Researcher: The target is Immunity protein 8 from Eubacteriales: MEDIFYLSTKKINVKDINKIAEKVNVKSTFIPKTLDVLEIEYCDGITASWFNMSLCEFQEPEDEKFLNDNKIEAVFCISHHPRNLKIIMPHIKNVLKEYGGWIGNDNEKFQPWFNLENIESFEYQI

The starting binder is a nanobody, numbered sequentially like the target: EVQLVESGGGLVQAGGSLRLSCVASGITLNDHFNAWYRQPPGNERDWVATIHKKYKFYADSVKGRFTVSRDNAKNTLYLQMNSLEPEDTATYYCWDHLNKIWGQGTLVTVSS

Backbone model:
């Protein structure tokens, strides 16, 4: 499993992400009662989890300062199999279209970042 | 066989401390979201803390008092609970997201 991150200046919960999943006709979704996560099956055997990390206490001071300085109100960790990311991309693009924000990586300051305008550079690398 | 086993619960006075352990077998905790939940008597199971890689998350009610951690060599999830209050009385459960399994739980009772 690998992680990428969705960051937005808007307050977004798992139900908001789920509504966008419905627009791209994923096979099924599930929001557990006890966990702040959206479980998605995009098509047969192709799954991902969107973990709401907005309550995260980041151990790296640079990351926390960076999020605060950029007024980030929502952080989701998208946990996925690397080969499945191309299938997930339509959902990601629609989330970016609706709520703005960025896709980031599991690096310092979540670098590098990609928004809706340059997301093709991210797709090219996968 | 995938299994999570909690231990370290008990009776403690308010202001005291406990360290809970959750030993995993059949899986490696290092690559997964793992969490602690608690179920107070007569109530639903509430989220307490989550760990994934370097990322740690806490419910507001435990921030600054509880610390979640993981020892990869021992394949063990920990919850260090300090400054315990009677409201912390609950059965504490460990959760592994990838395998969708709960531990059996360990009871913590905090007396005044």
């Amino acid at each position: 499993m690998e992680d990428i991150f969705y960051l937005s200046t808007k307050k977004i919960n798992v139900k908001d992400i789920n509504k966008i999943a419905e627009k791209v006709n994923v096979k099924s979704t599930f929001i557990p009662k006890t966990l702040d996560v959206l479980e998605i099956e995009y098509c047969d055997g192709i799954t991902a989890s969107w973990f709401n990390m907005s309550l995260c206490e980041f151990q790296e001071p640079e990351d926390e300062k960076f999020l605060n300085d950029n007024k980030i109100e929502a952080v989701f960790c998208i946990s996925h199999h690397p080969r499945n990311l191309k299938i997930i991309m339509p959902h990601i693009k629609n989330v970016l279209k609706e709520y703005g924000g960025w896709i980031g990586n599991d690096n310092e300051k979540f670098q590098p970042w990609f928004n809706l305008e340059n997301i093709e550079s991210f797709e090219y690398q996968i | 066989e995938v299994q999570l086993v909690e231990s370290g619960g008990g009776l403690v006075q308010a202001g005291g401390s406990l360290r809970l352990s959750c030993v995993a077998s059949g899986i490696t905790l290092n690559d997964h979201f793992n969490a602690w939940y608690r179920q107070p008597p007569g109530n639903e199971r509430d989220w307490v803390a989550t760990i994934h890689k370097k990322y740690k998350f806490y419910a507001d009610s435990v921030k600054g008092r509880f610390t979640v951690s993981r020892d990869n060599a021992k394949n063990t999830l920990y919850l260090q609970m300090n400054s315990l209050e009677p409201e912390d009385t609950a059965t504490y459960y460990c959760w592994d997201h990838l395998n969708k399994i709960w531990g059996q739980g360990t009871l913590v009772t905090v007396s005044s």

Modeller: Every structure and binding effect discussed here is computed, not measured.

Researcher: The starting binder is our reference. Which way does F33→V + K54→E shift its affinity?

Modeller: Downward; affinity likely drops, and no reliable binding pose emerges. In the reference, F33 in CDR1 rests on target F51 and C77, while K54 in CDR2 lies against target E60 and forms a salt bridge with D63. Valine offers less surface and glutamate could repel those acids, so either substitution may be responsible.

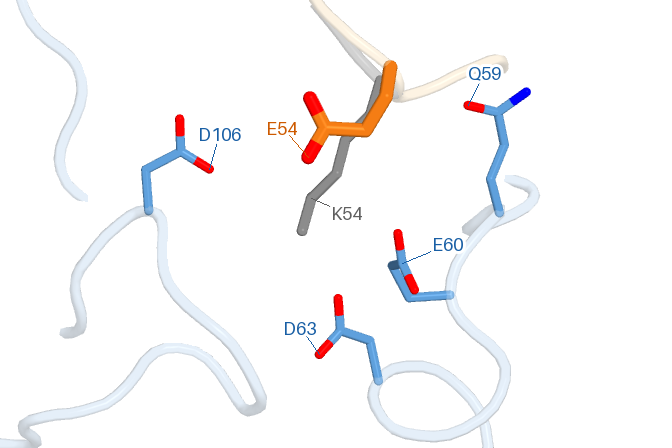
K54→E overlaid on the earlier pose near target E60 and D63, with the old side chain gray, the new one orange and target residues blue. Dashes in these pictures mark polar contacts in a single prediction; only those that persist from model to model count as bonds in the text.

Researcher: What would you expect Y55→H, in CDR2, to do to binding?

Modeller: Probably weaken it greatly. Y55 nestles among target F5, M53, C56 and F58 and hydrogen-bonds to D106. With histidine there is no trustworthy pose, perhaps because a smaller, more polar ring suits that hydrophobic pocket poorly.

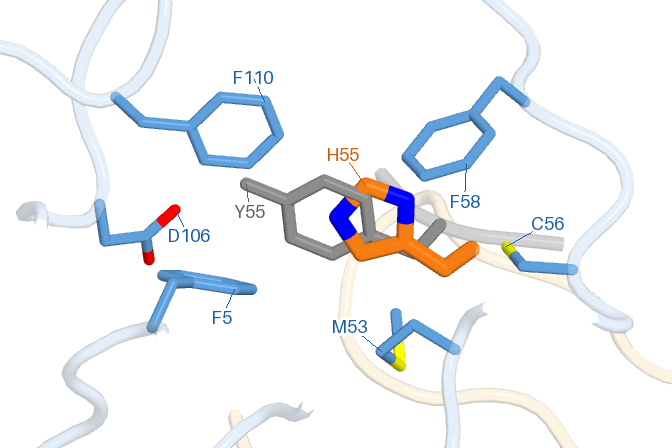
Y55→H among target F5, M53, C56, F58 and D106.

Researcher: Does F33→W + Y58→K help or hurt?

Modeller: It is predicted to help greatly, and this candidate becomes the reference. W33 covers target F51 and C77 as phenylalanine did, but with a broader ring. In CDR2, K58 keeps tyrosine's contact with target E57 and adds a salt bridge to it. Both are plausible gains, and this candidate cannot apportion the credit.

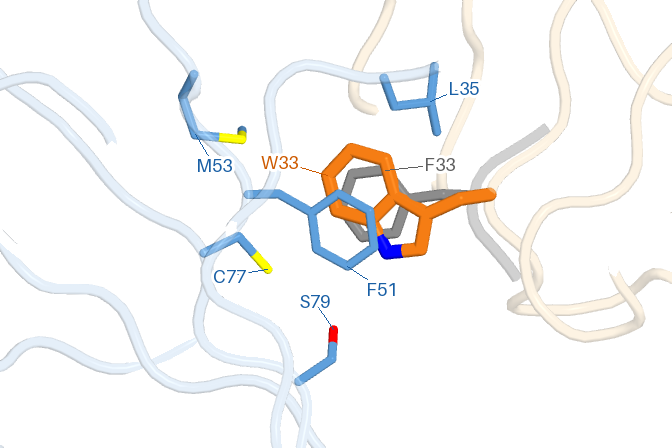
F33→W beside target F51, C77 and S79.

Researcher: On this new reference, which way does Y55→H move affinity?

Modeller: Sharply downward, by prediction. Tyrosine still occupies the target's F5, M53, C56 and F58 pocket and bonds to D106 in the reference, and histidine again yields no dependable pose. W33 and K58 apparently cannot compensate.

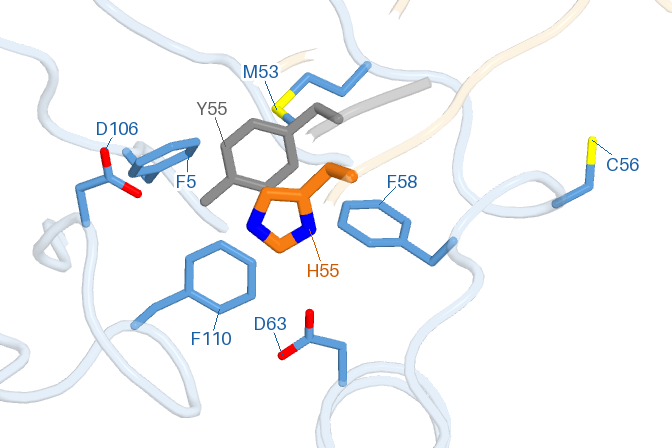
Y55→H with target F5, M53, F58 and D106.

Researcher: What do you expect from F57→M + H97→F?

Modeller: Probably weaker binding. In CDR2, M57 keeps phenylalanine's contacts with target M53 and C56 but loses L55. In CDR3, H97 touches target L35 and F51 and hydrogen-bonds to E39; F97 extends the packing to V37 and E39 but cannot make that bond. Binder W33 also reaches target M53. The added contacts seem insufficient, though neither substitution can be singled out.

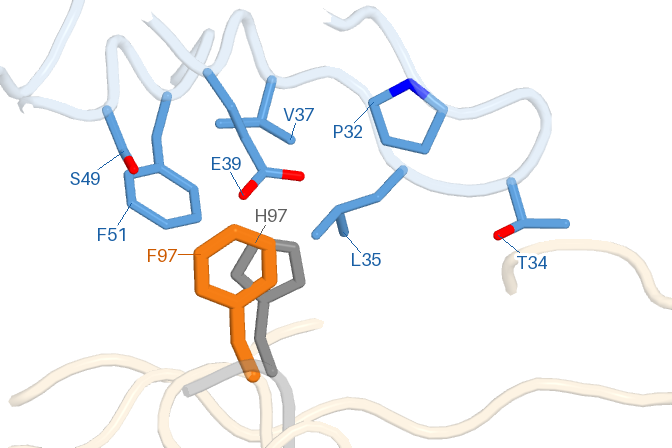
H97→F near target L35, V37, E39 and F51.

Researcher: Does W33→M + K54→H help or hurt?

Modeller: It is expected to hurt badly. M33 keeps target F51 but loses C77, and H54 gives up the salt bridge to target D63 without finding a steady partner. The binder shifts: its Y37 and W95 leave target T34, while its W47 meets T34 and D36 and its E44 pairs with target K33. These new contacts apparently make a poor exchange.

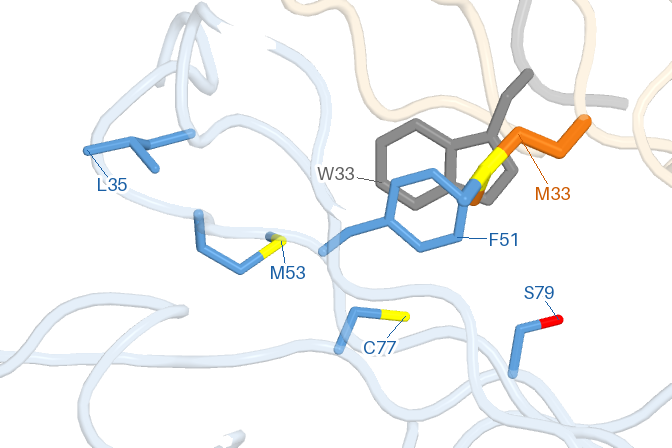
W33→M beside target F51 and C77.

Researcher: Predict the direction for K54→A + K56→R.

Modeller: Downward; affinity likely falls. A54 only grazes target Q59, and the salt bridge to D63 disappears. Its CDR2 neighbour R56 preserves lysine's hydrogen bond with target E57, which runs backbone to backbone and needs no particular side chain. The lost charge pair is the likelier cause, but it is not isolated.

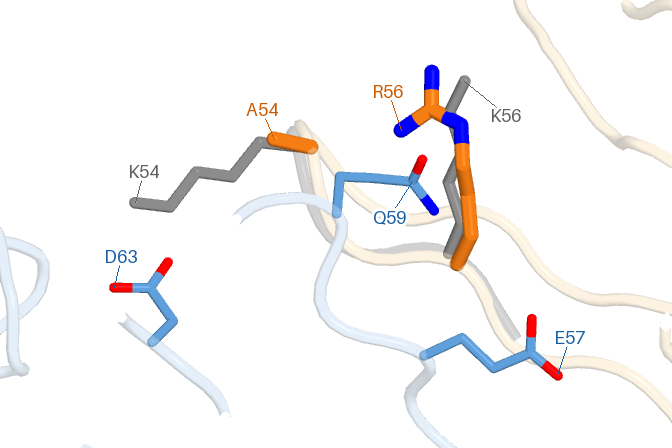
K54→A + K56→R near target E57, Q59 and D63.

Researcher: What should F57→I do to binding strength?

Modeller: Probably reduce it. Isoleucine touches the same target residues, M53, L55 and C56. Framework W47 loses target L55, while binder Y55 and W95 gain packing on target D106 and L35, respectively. The contacts do not clearly explain the drop; a flat ring may simply fit better than a branched chain.

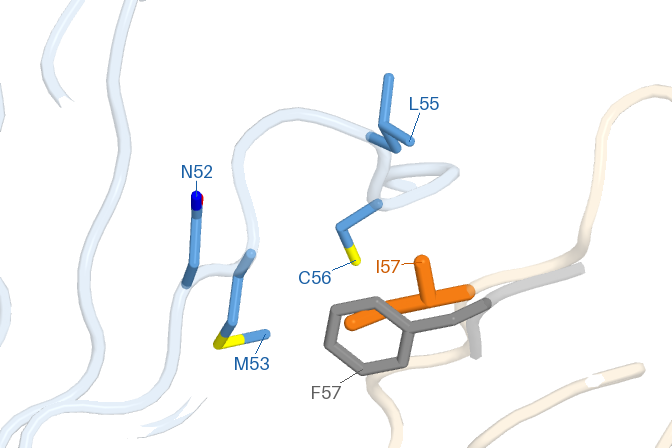
F57→I against target M53, L55 and C56.

Researcher: Does W33→M alone help or hurt?

Modeller: The prediction is that it hurts badly. Methionine again holds target F51 without C77, and the pose moves. Binder L98 picks up target M1, but W47 loses target L55, W95 loses T34, and Y55 loses its bond to D106. This substitution is enough for a large loss, suggesting that the broad ring helps seat the whole binder.

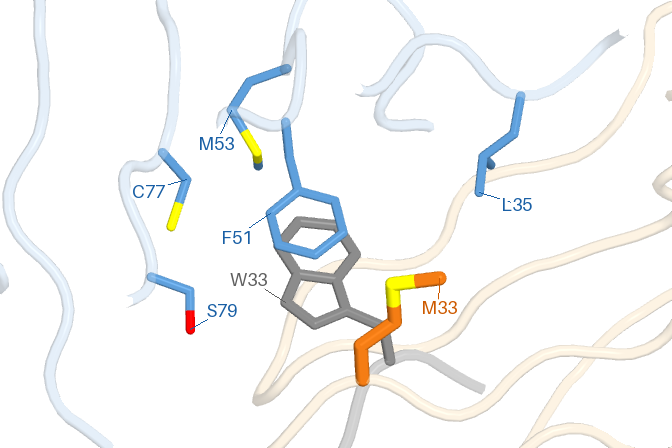
W33→M with target L35, F51, M53 and C77.

Researcher: Which way does H97→Y shift affinity?

Modeller: Neither direction; affinity is likely about unchanged, so the reference stays. Tyrosine retains histidine's contacts with target L35 and F51 and its hydrogen bond to E39, adding packing on V37 and E39 and a bond to S49. These extras bring no evident benefit, possibly because burying polar groups costs about what their bonds return.

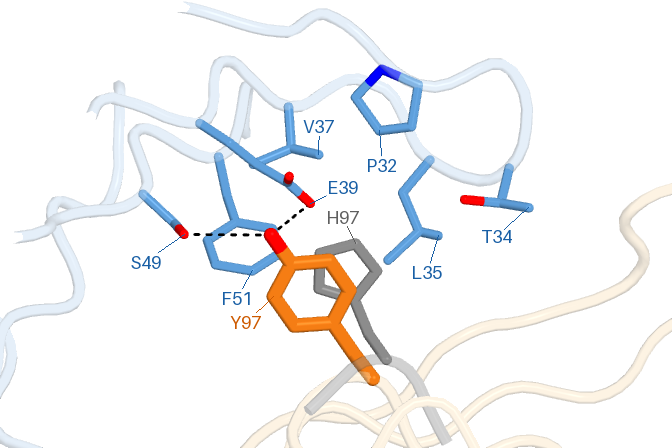
H97→Y near target L35, V37, E39, S49 and F51.

Researcher: What would you expect of Y55→M?

Modeller: Probably much weaker binding, with no convincing pose. Methionine is hydrophobic, but lacks both the rigid ring that sits among target F5, M53, C56 and F58 and the hydroxyl for D106. Greasiness alone seems inadequate here.

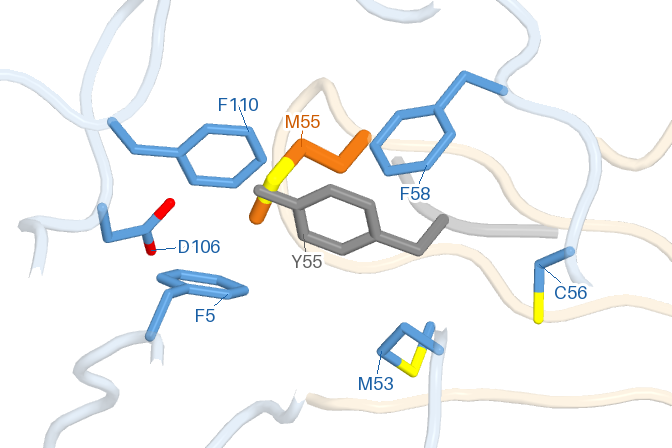
Y55→M among target F5, M53, C56, F58 and D106.

Researcher: Does Y55→F help or hurt?

Modeller: It likely hurts, though less than histidine or methionine. The ring keeps all four pocket contacts and adds target F110, but the hydrogen bond to D106 goes, and binder W95 loses target T34. Since only a hydroxyl is removed, I infer that the ring supports the pose and the hydroxyl adds strength.

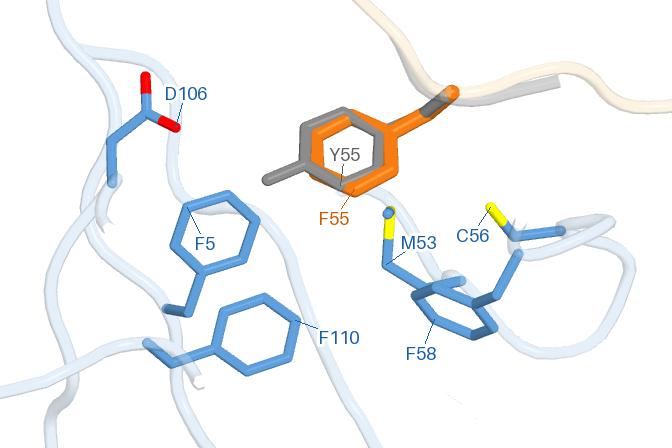
Y55→F beside target F5, F58, D106 and F110.

Researcher: Predict the direction for Y55→V + F57→W.

Modeller: Downward; affinity likely declines. V55 keeps target M53, C56 and F58 and touches E57, but loses F5 and D106. W57 keeps target L55 and C56, trading M53 for L35 and D36. The pose shifts, pulling framework Y37 and W47 off target T34 and L55. Binder H52 and K53 gain backbone hydrogen bonds with target Q59, but binder D31 approaches the like-charged target D106. With so much rearranged, neither substitution can take the blame alone.

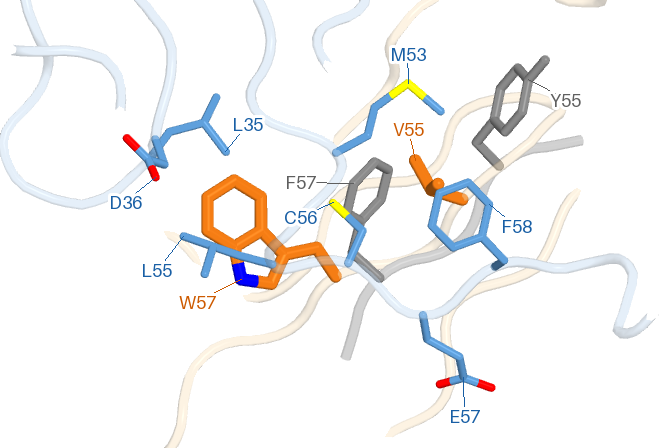
Y55→V + F57→W near target L35, D36, M53, L55 and F58.

Researcher: What might F57→P do to binding?

Modeller: Probably weaken it severely. Of phenylalanine's target partners, M53, L55 and C56, proline keeps only C56. Binder W47, K58 and W95 also lose packing on target L55, E57 and T34, respectively, despite gains at binder W33, Y37 and H52. Proline covers less surface and may distort the backbone beside binder K56, which pairs with the target's backbone.

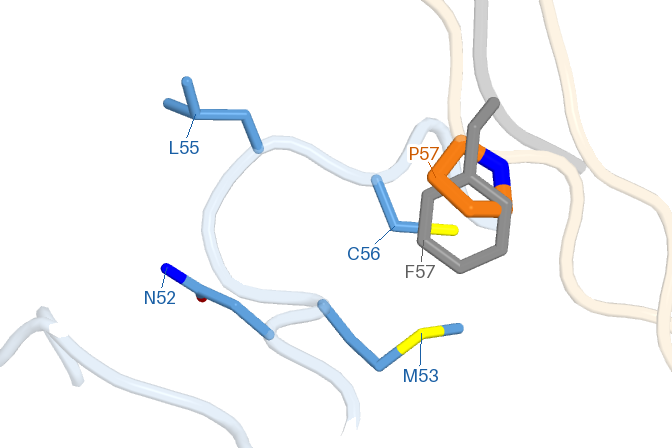
F57→P next to target M53, L55 and C56.

Researcher: Does H97→I help or hurt?

Modeller: It is predicted to help, making this candidate the reference. Isoleucine keeps target L35 and F51 and gives up the hydrogen bond to E39. Binder L98 now packs on target F51, H52 packs on D3, and Y37 adds a hydrogen bond to T34, although W95 loses T34. Given that tyrosine brings no gain, a compact hydrophobic fit may matter more here than polar bonds.

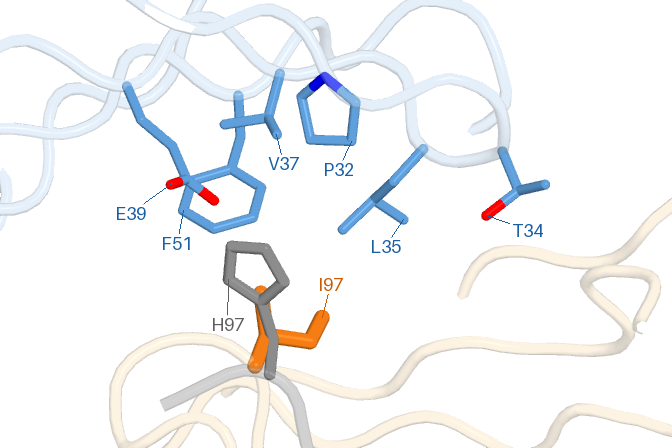
H97→I near target L35, E39 and F51.

Researcher: Which way does W33→D + Y55→G move affinity?

Modeller: Steeply downward, by prediction, with no credible pose. In this reference W33 covers target F51 and C77 and hydrogen-bonds to S79, while Y55 fills its pocket and bonds to target D106. Aspartate brings charge to a hydrophobic patch and glycine leaves the pocket empty; either could be enough.

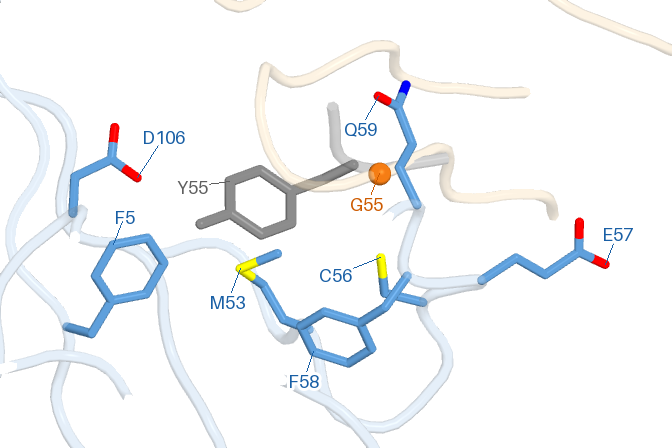
Y55→G among target F5, M53, C56, F58 and D106.

Researcher: What do you expect K53→R + I97→A to do?

Modeller: Probably weaken binding greatly. R53, in CDR2, keeps lysine's salt bridges to target D3 and D106, whereas A97 loses L35 and F51 and has no stable contact. Binder K54 also loses target D63, Y55 loses F58, and L98 loses F51. The missing bulk at 97 is a natural suspect, but the longer arginine could also disturb CDR2.

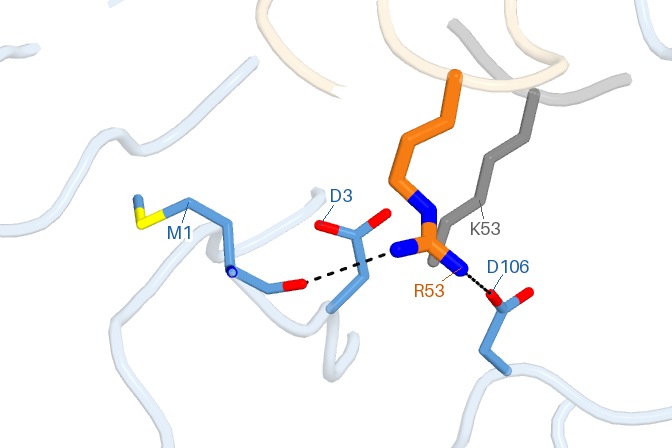
K53→R beside target M1, D3 and D106.

Researcher: Does K53→Y + Y55→F help or hurt?

Modeller: It likely hurts badly, and no pose is reliable. The pair removes the charge that bridges target D3 and D106 and the hydroxyl that bonds to D106. Y55→F alone keeps its pose on the previous reference, which suggests that replacing K53 adds to the damage.

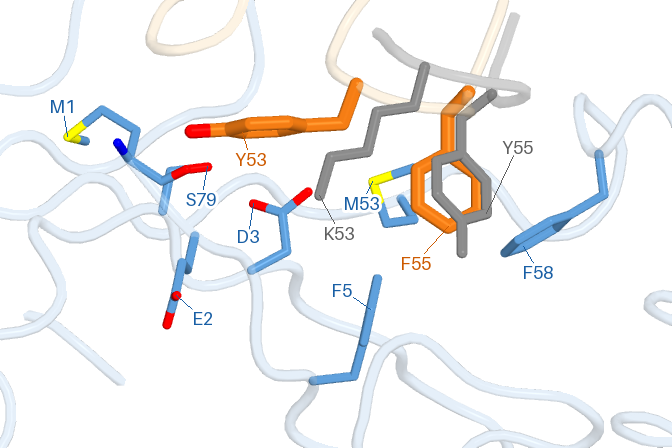
K53→Y + Y55→F near target D3, F5, M53 and F58.

Researcher: Which design is best overall?

Modeller: The one carrying F33→W + Y58→K + H97→I, predicted to bind far better than the start and with a confidently modelled interface: EVQLVESGGGLVQAGGSLRLSCVASGITLNDHWNAWYRQPPGNERDWVATIHKKYKFKADSVKGRFTVSRDNAKNTLYLQMNSLEPEDTATYYCWDILNKIWGQGTLVTVSS

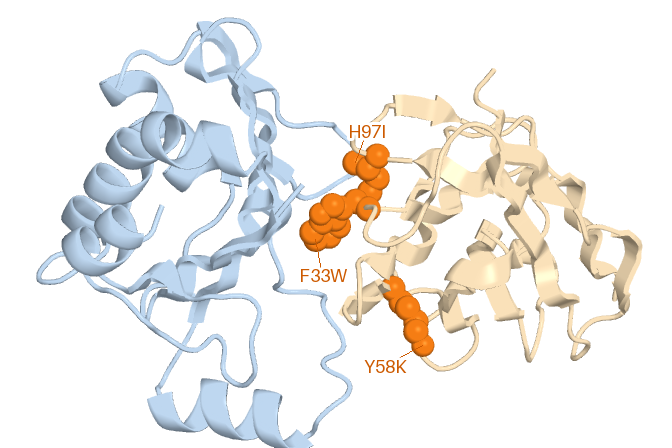
The final complex, with the target pale blue, the binder pale orange and the substituted side chains as orange spheres.

Researcher: What does this target want from a binder?

Modeller: The predictions favor well-fitted hydrophobic side chains flanked by positive charges. Binder position 55 prefers tyrosine, with its ring among target F5, M53, C56 and F58 and its hydroxyl on D106. Position 33 does best with tryptophan over target F51 and C77, position 57 with phenylalanine over M53, L55 and C56, and position 97 with isoleucine against L35 and F51.

Around these, binder K53 pairs with target D3 and D106, K54 with D63, K58 with E57, and K100 with E39, although no lysine's contribution is isolated. Binder K56 supplies a backbone bond, and framework Y37 and W47 support the interface at target T34 and L55.

The predictions argue against shrinking the aromatic anchors, placing proline at 57, or removing positive charges that face the target's acids. They also caution against choosing a side chain merely because it touches more residues.